# Tuning a nanobody against a molybdopterin synthase sulfur carrier subunit

The target, the molybdopterin synthase sulfur carrier subunit from Thermoplasmata: MKVKLRFYSAHREIVGTREMEIEIEEKATIKDVMRKLIERYPGLRELENSTLYSLNHKYAKGDEELKDGDELAIFPPVEGG

The starting nanobody: QVQLVESGGGLVQPGGSLRLSCVASGFSLSDSYNNWFRQAPGKEREFVAGVDPSGTFKYYADSVKGRFTVSRDDAKNTVYLQMNSLKPEDTGVYYCKREDPSHGFSLWGQGTQVTVSS

The two are predicted to dock like this:
């Protein structure tokens, strides 16, 4: 299945791009994606425990299964407004 | 002797297709990340596409999504880059890179020229 990733702030700086398309096995979760990204971009490991996710414009915990065509935003916490 | 050899580059018109191959010699590609980079004249080398050791996780720069497909054939010790809908901005030298996450070293190929021009 194909998923569009969007990176913000520190995550974007480490990965080196705002957007990326990935192809991954069916039934992969958001955390499965993050694990693969950490293997490719080891600098993300320091951010893992504070990373927030948005799946199709809704906050997500990270346990959600992805579907073909999903958009996943990956970003750090921001100061509460 | 340990080396990566790219092939399949050439001159192609906009909208055309090319398939690049990266053949490993003297070692197995298994258990490694295999990436494609490209470098246009006067620019820095940039990431294009990559595939993880299992072959099941693939990742693409936004500029090539929907047009390029990376794959591996471990039986042939080869990584491929299928390039479709080529644009002039895809012109450059394409490099294969092997990354070993266990040992922290990498190996580059010599590169193959891709030119997209009318």
């Amino acid at each position: 299945m194909k998923v569009k990733l969007r990176f913000y702030s520190a995550h974007r700086e480490i990965v080196g791009t705002r957007e990326m398309e990935i192809e991954i096995e069916e039934k992969a979760t958001i955390k499965d994606v993050m694990r693969k990204l950490i293997e490719r971009y080891p600098g993300l490991r320091e951010l893992e425990n504070s990373t927030l996710y948005s799946l199709n414009h809704k906050y997500a915990k990270g346990d959600e299964e992805l579907k073909d065509g999903d958009e996943l935003a990956i970003f750090p916490p921001v100061e509460g407004g | 002797q340990v080396q990566l050899v790219e092939s399949g580059g050439g001159l192609v018109q906009p909208g055309g297709s090319l398939r690049l191959s990266c053949v490993a010699s003297g070692f197995s590609l298994s258990d490694s990340y295999n990436n494609w980079f490209r470098q246009a004249p006067g620019k820095e080398r940039e990431f294009v596409a990559g595939v993880d050791p299992s072959g099941t996780f693939k990742y693409y720069a936004d500029s090539v999504k929907g047009r390029f497909t990376v794959s591996r054939d471990d039986a042939k010790n080869t990584v491929y880059l299928q390039m479709n809908s080529l644009k002039p901005e895809d012109t450059g030298v394409y490099y294969c890179k092997r990354e070993d996450p266990s040992h922290g070293f990498s190996l580059w190929g010599q590169g193959t020229q891709v030119t997209v021009s009318s």

The site spans a target strand (Glu19 to Ile24), the following loop residue Glu25, and a helix bearing Lys36, Glu39 and Arg40. The binder's Lys58 and Tyr60 form backbone hydrogen bonds with the strand, while its CDR1 and CDR2 side chains reach the helix. Numbering is sequential along each chain.

All structures and outcomes here are computed predictions, and no binding was measured. Each candidate is compared with its parent, the best design so far.

## 1. D52Q/K58F

In the binder's CDR2, Asp52 forms a salt bridge with target Lys36, and Lys58 packs against target Glu23. Together the swaps are predicted to make binding far worse, and no reliable pose emerges. Both remove a charge that complements the target, so either could be responsible.

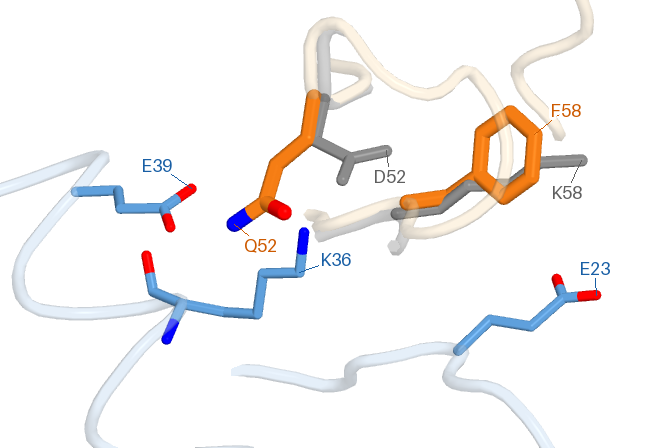
D52Q/K58F overlaid on the parent's pose, with old side chains gray, new ones orange, and target Glu23, Lys36 and Glu39 blue. Here and below, any dashes link polar atoms that lie close in one sampled model; the text follows the consensus of the predictions, so the two can differ.

## 2. N34M

Binder Asn34, in CDR1, has no lasting contact with the target. If tested, N34M is expected to come out far behind this parent. The complex cannot be modelled confidently, which the contacts do not explain.

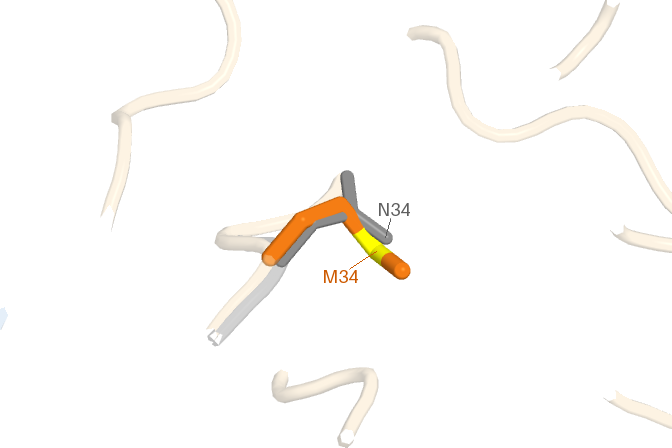
N34M, with no target residue close enough to draw.

## 3. D52Y

This swap changes only Asp52, the partner of target Lys36. The variant is predicted to lose much of its affinity, and its placement is uncertain. A bulky, neutral ring cannot form the salt bridge, which probably matters here.

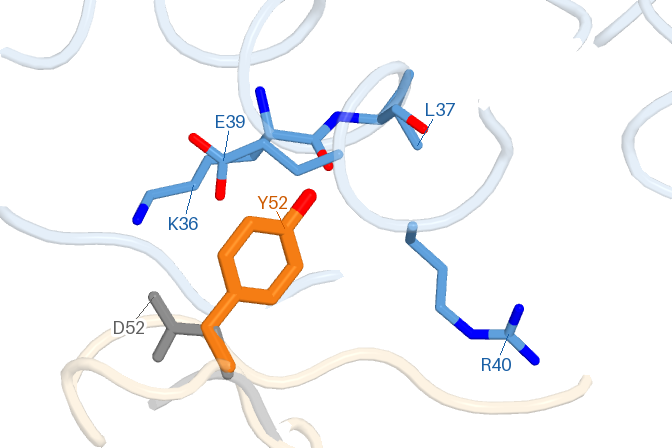
D52Y overlaid on the parent's pose, near target Lys36, Leu37, Glu39 and Arg40.

## 4. Y33H/N35W

In CDR1, Tyr33 hydrogen-bonds to target Glu39 and packs against Glu39 and Arg40, while Asn35 grazes Arg40. The candidate is modelled as binding far more loosely, without a dependable pose. Histidine may fall short of Glu39, or tryptophan may crowd Arg40.

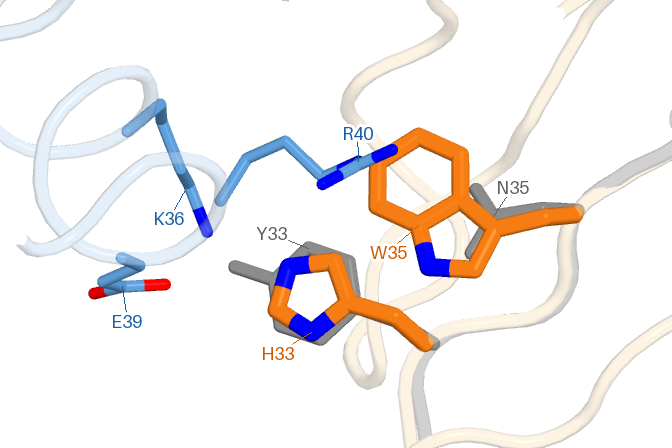
Y33H/N35W overlaid on the parent's pose, near target Lys36, Glu39 and Arg40.

## 5. S54I/E99Y

Ser54 in CDR2 brushes target Lys36, and Glu99 in CDR3 brushes target Arg40. The swaps make predicted binding far worse and leave the pose unresolved. Larger, uncharged side chains may suit these basic neighbours poorly.

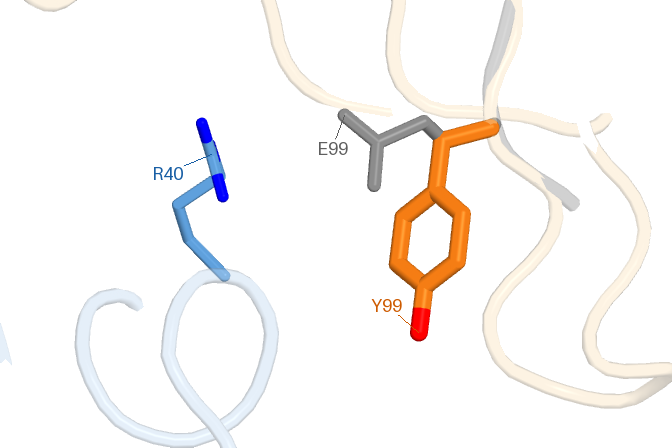
E99Y overlaid on the parent's pose, beside target Arg40.

## 6. Y33I

Here only Tyr33 changes, where it rests on target Glu39 and Arg40. In a test, Y33I is expected to trail the parent by a wide margin. No convincing complex forms, plausibly because isoleucine lacks both the hydroxyl and the flat ring.

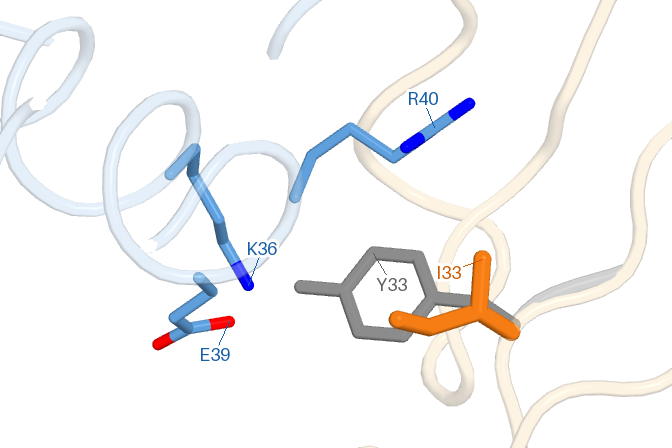
Y33I overlaid on the parent's pose, near target Lys36, Glu39 and Arg40.

## 7. F57L

Phe57 in CDR2 packs between strand and helix, against target Ile22, Ile24 and Lys36. The variant is predicted to lose affinity sharply and has no trustworthy pose. Leucine is also hydrophobic, so the ring's size and shape seem to matter.

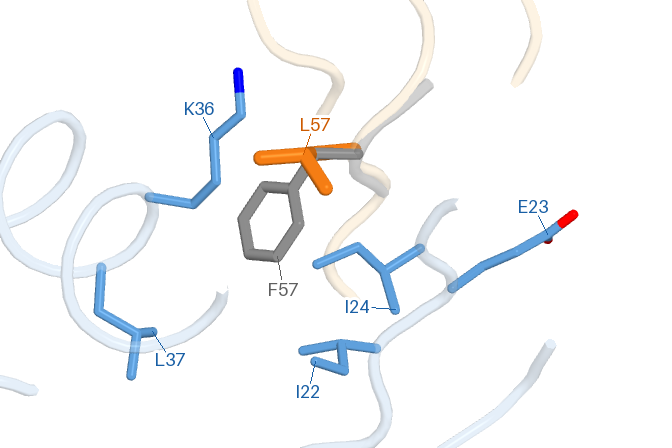
F57L overlaid on the parent's pose, near target Ile22, Ile24, Lys36 and Leu37.

## 8. F57M/K58L

These swaps replace Phe57, on the target's isoleucines, and Lys58, on target Glu23. Modelled binding is far looser, with no settled pose. Leucine can still make backbone hydrogen bonds, so the lost ring or lost charge is the likelier cause.

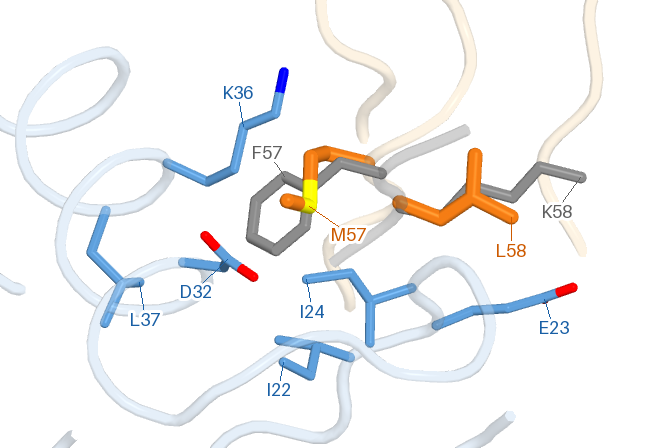
F57M/K58L overlaid on the parent's pose, near target Ile22, Glu23, Ile24 and Lys36.

## 9. T56S/P101I

Thr56 in CDR2 packs against target Glu25, while Pro101 in CDR3 makes no consistent contact. The pair is predicted to make binding far better, and this candidate becomes the parent.

Ser56 keeps the packing and adds a hydrogen bond to Glu25, and Ile101 lightly touches target Glu39. Elsewhere, Tyr33 gains a hydrogen bond to the backbone of target Lys36, and Asn35 gains one to target Arg40. Losing a methyl may let the hydroxyl turn toward Glu25, and losing proline may let CDR3 resettle, but neither swap can be credited separately.

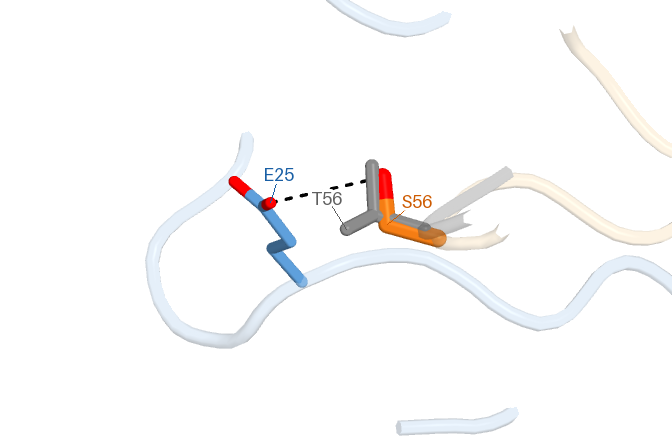
T56S beside target Glu25.

## 10. S56N/Y59L

Ser56 hydrogen-bonds to target Glu25, and Tyr59, also in CDR2, hydrogen-bonds to and packs against target Arg40. If tested, the candidate is expected to finish far behind the parent. Its pose is unreliable. Leucine's side chain cannot hydrogen-bond, and asparagine may fit Glu25 less well.

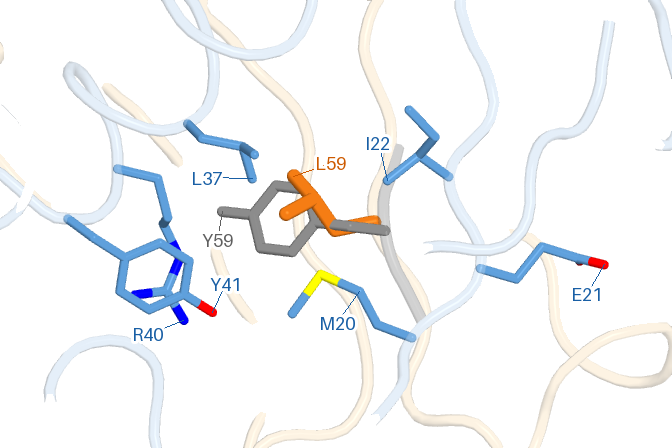
Y59L near target Met20, Ile22, Arg40 and Tyr41.

## 11. D52T/Y59D

Asp52 and Tyr59 hold target Lys36 and Arg40, respectively. The variant shows a large predicted loss of affinity and no credible pose. Threonine gives up the salt bridge, and aspartate, although opposite in charge to Arg40, may be too short to replace tyrosine.

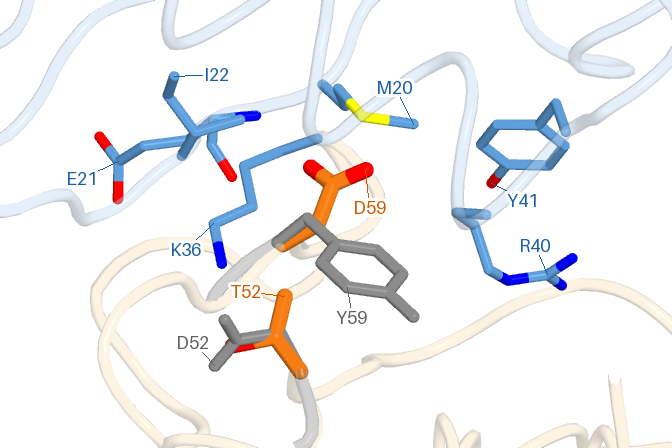
D52T/Y59D overlaid on the parent's pose, near target Met20, Lys36 and Arg40.

## 12. Y33L/I101G

Tyr33 now hydrogen-bonds to both target Glu39 and the Lys36 backbone, while Ile101 grazes Glu39. The candidate is computed to bind far more loosely, with its position in doubt. Losing tyrosine could suffice, as Y33I suggests, though glycine may also loosen CDR3.

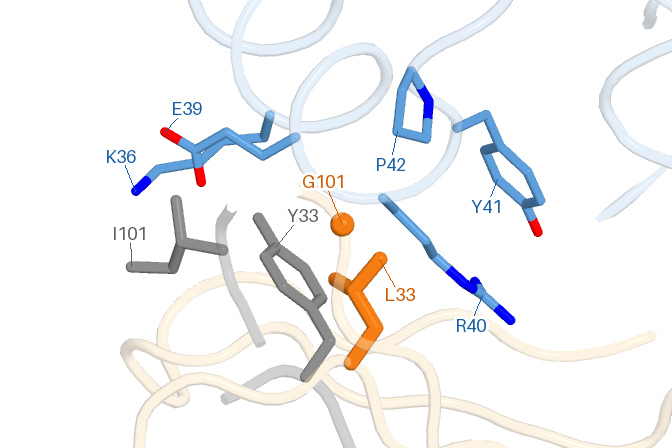
Y33L/I101G near target Lys36, Glu39, Arg40 and Pro42.

## 13. D52S/I101F

Asp52 pairs with target Lys36, and Ile101 just reaches target Glu39. These swaps are predicted to make binding far worse, and no clear pose results. The missing charge is again a suspect, although phenylalanine's bulk may contribute.

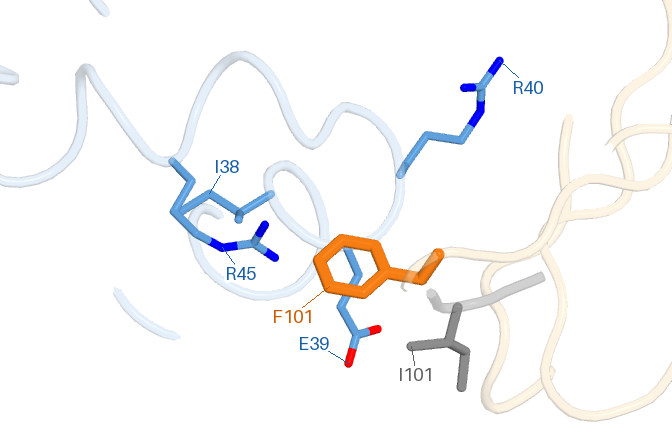
I101F overlaid on the parent's pose, near target Ile38, Glu39, Arg40 and Arg45.

## 14. H103T

In the parent, His103 of CDR3 packs against target Pro42. Put to a test, H103T is expected to land far behind. Thr103 has no lasting target contact, perhaps because it is too short to reach the proline.

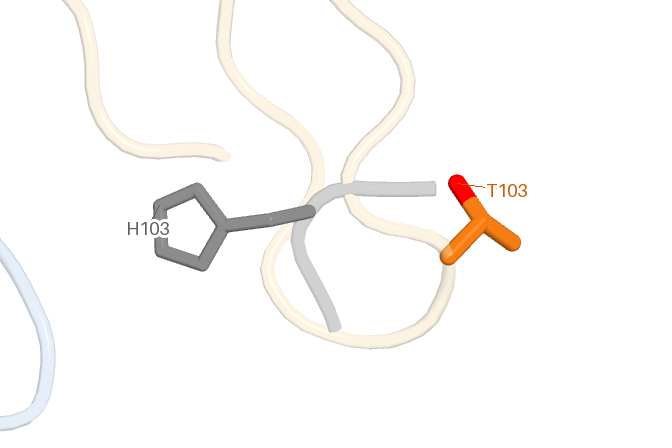
H103T with the parent overlaid on the new pose and no target residue close enough to draw.

## 15. N34M

This swap returns, now alongside Ser56 and Ile101, with Asn34 still making no regular target contact. The variant is predicted to gain affinity and becomes the parent.

Met34 makes no regular contact either, so the contacts do not explain the gain. It may influence the shape of CDR1 indirectly. The contrast with candidate 2 shows that a swap's predicted effect can depend on the surrounding sequence.

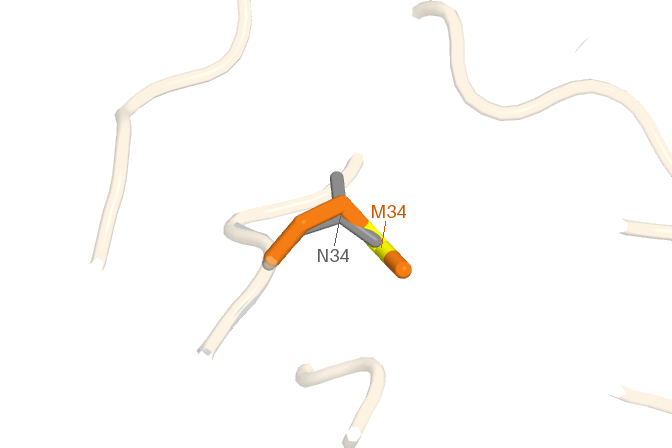
N34M, with no target residue near enough to be shown.

## 16. F57K

Phe57 still lies against target Ile22, Ile24 and Lys36. With lysine there, modelled binding is far looser and the pose uncertain. The swap removes the ring and probably puts a positive charge beside hydrophobic residues and another lysine.

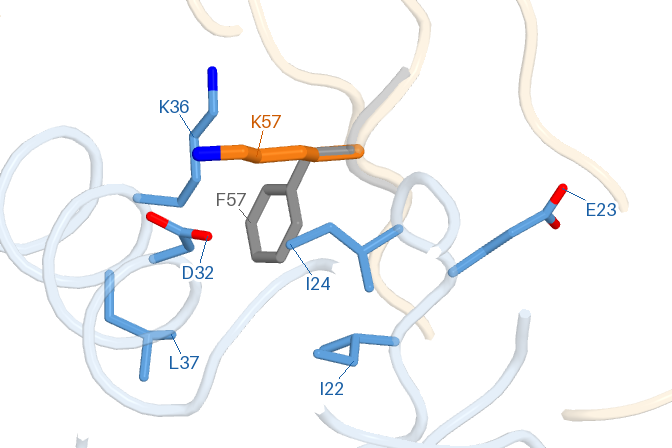
F57K overlaid on the parent's pose, near target Ile22, Ile24, Asp32 and Lys36.

## 17. D52W/Y59K

Asp52 bridges to target Lys36, while Tyr59 packs against target Met20 and Arg40 and hydrogen-bonds to the latter. The pair makes predicted binding far worse, with no dependable complex. Tryptophan forfeits the salt bridge, and lysine may repel Arg40.

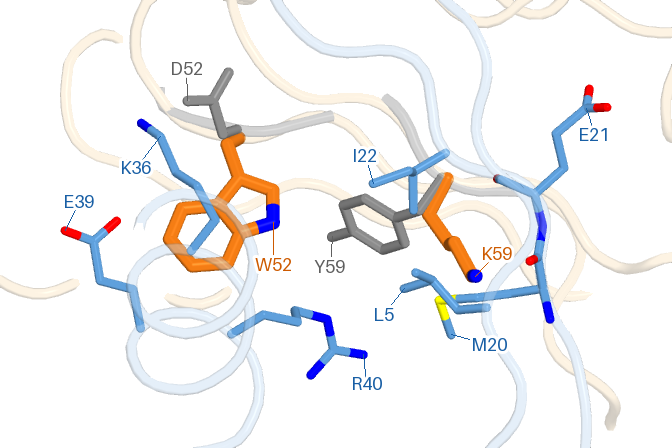
D52W/Y59K overlaid on the parent's pose, near target Met20, Lys36 and Arg40.

## 18. Y33E

Tyr33 contacts target Lys36, Glu39 and Arg40. If tested, Y33E is expected to fall far behind the parent, and its pose is unresolved. Glutamate lacks the ring and may repel Glu39.

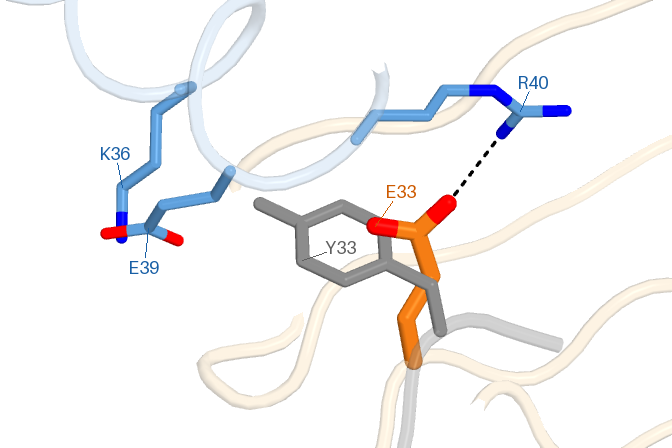
Y33E overlaid on the parent's pose, near target Lys36, Glu39 and Arg40.

## The best design

Candidate 15 carries N34M/T56S/P101I and is predicted to bind far better than the starting nanobody, with a confidently modelled interface.

Its sequence: QVQLVESGGGLVQPGGSLRLSCVASGFSLSDSYMNWFRQAPGKEREFVAGVDPSGSFKYYADSVKGRFTVSRDDAKNTVYLQMNSLKPEDTGVYYCKREDISHGFSLWGQGTQVTVSS

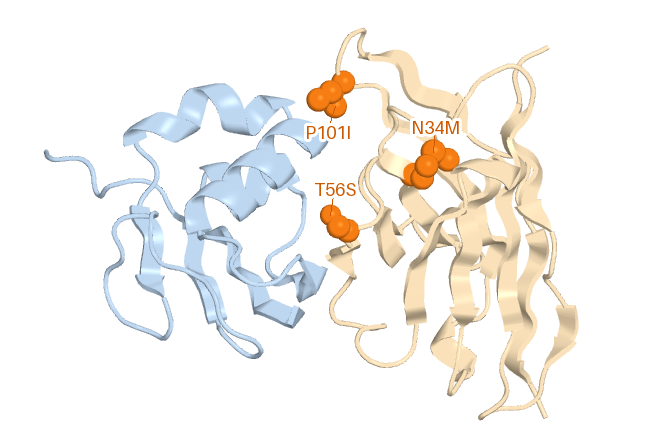
The final complex, with the target pale blue, the binder pale orange, and side chains changed from the start as orange spheres.

## What the target wants

Along the target's strand, the predictions favor backbone pairing from binder Lys58 and Tyr60, with the aromatic Phe57 covering target Ile22 and Ile24. At the helix, they favor the acidic Asp52 opposite target Lys36, and Tyr33 and Tyr59 supplying both rings and hydroxyls to target Glu39 and Arg40. Binder Asn35 and Glu99 also meet Arg40. Single swaps support the roles of Tyr33, Asp52 and Phe57, whereas Tyr59 changes only in pairs.

At the margins, the predictions favor the small, polar Ser56 by target Glu25 together with Ile101 by target Glu39, and Met34 only in their company. They also favor keeping His103, although its Pro42 contact is not a steady feature of the final model.

The changes to avoid are neutralizing Asp52 and trading the interface's aromatic rings for aliphatic or charged side chains, since every such candidate is predicted to bind far worse.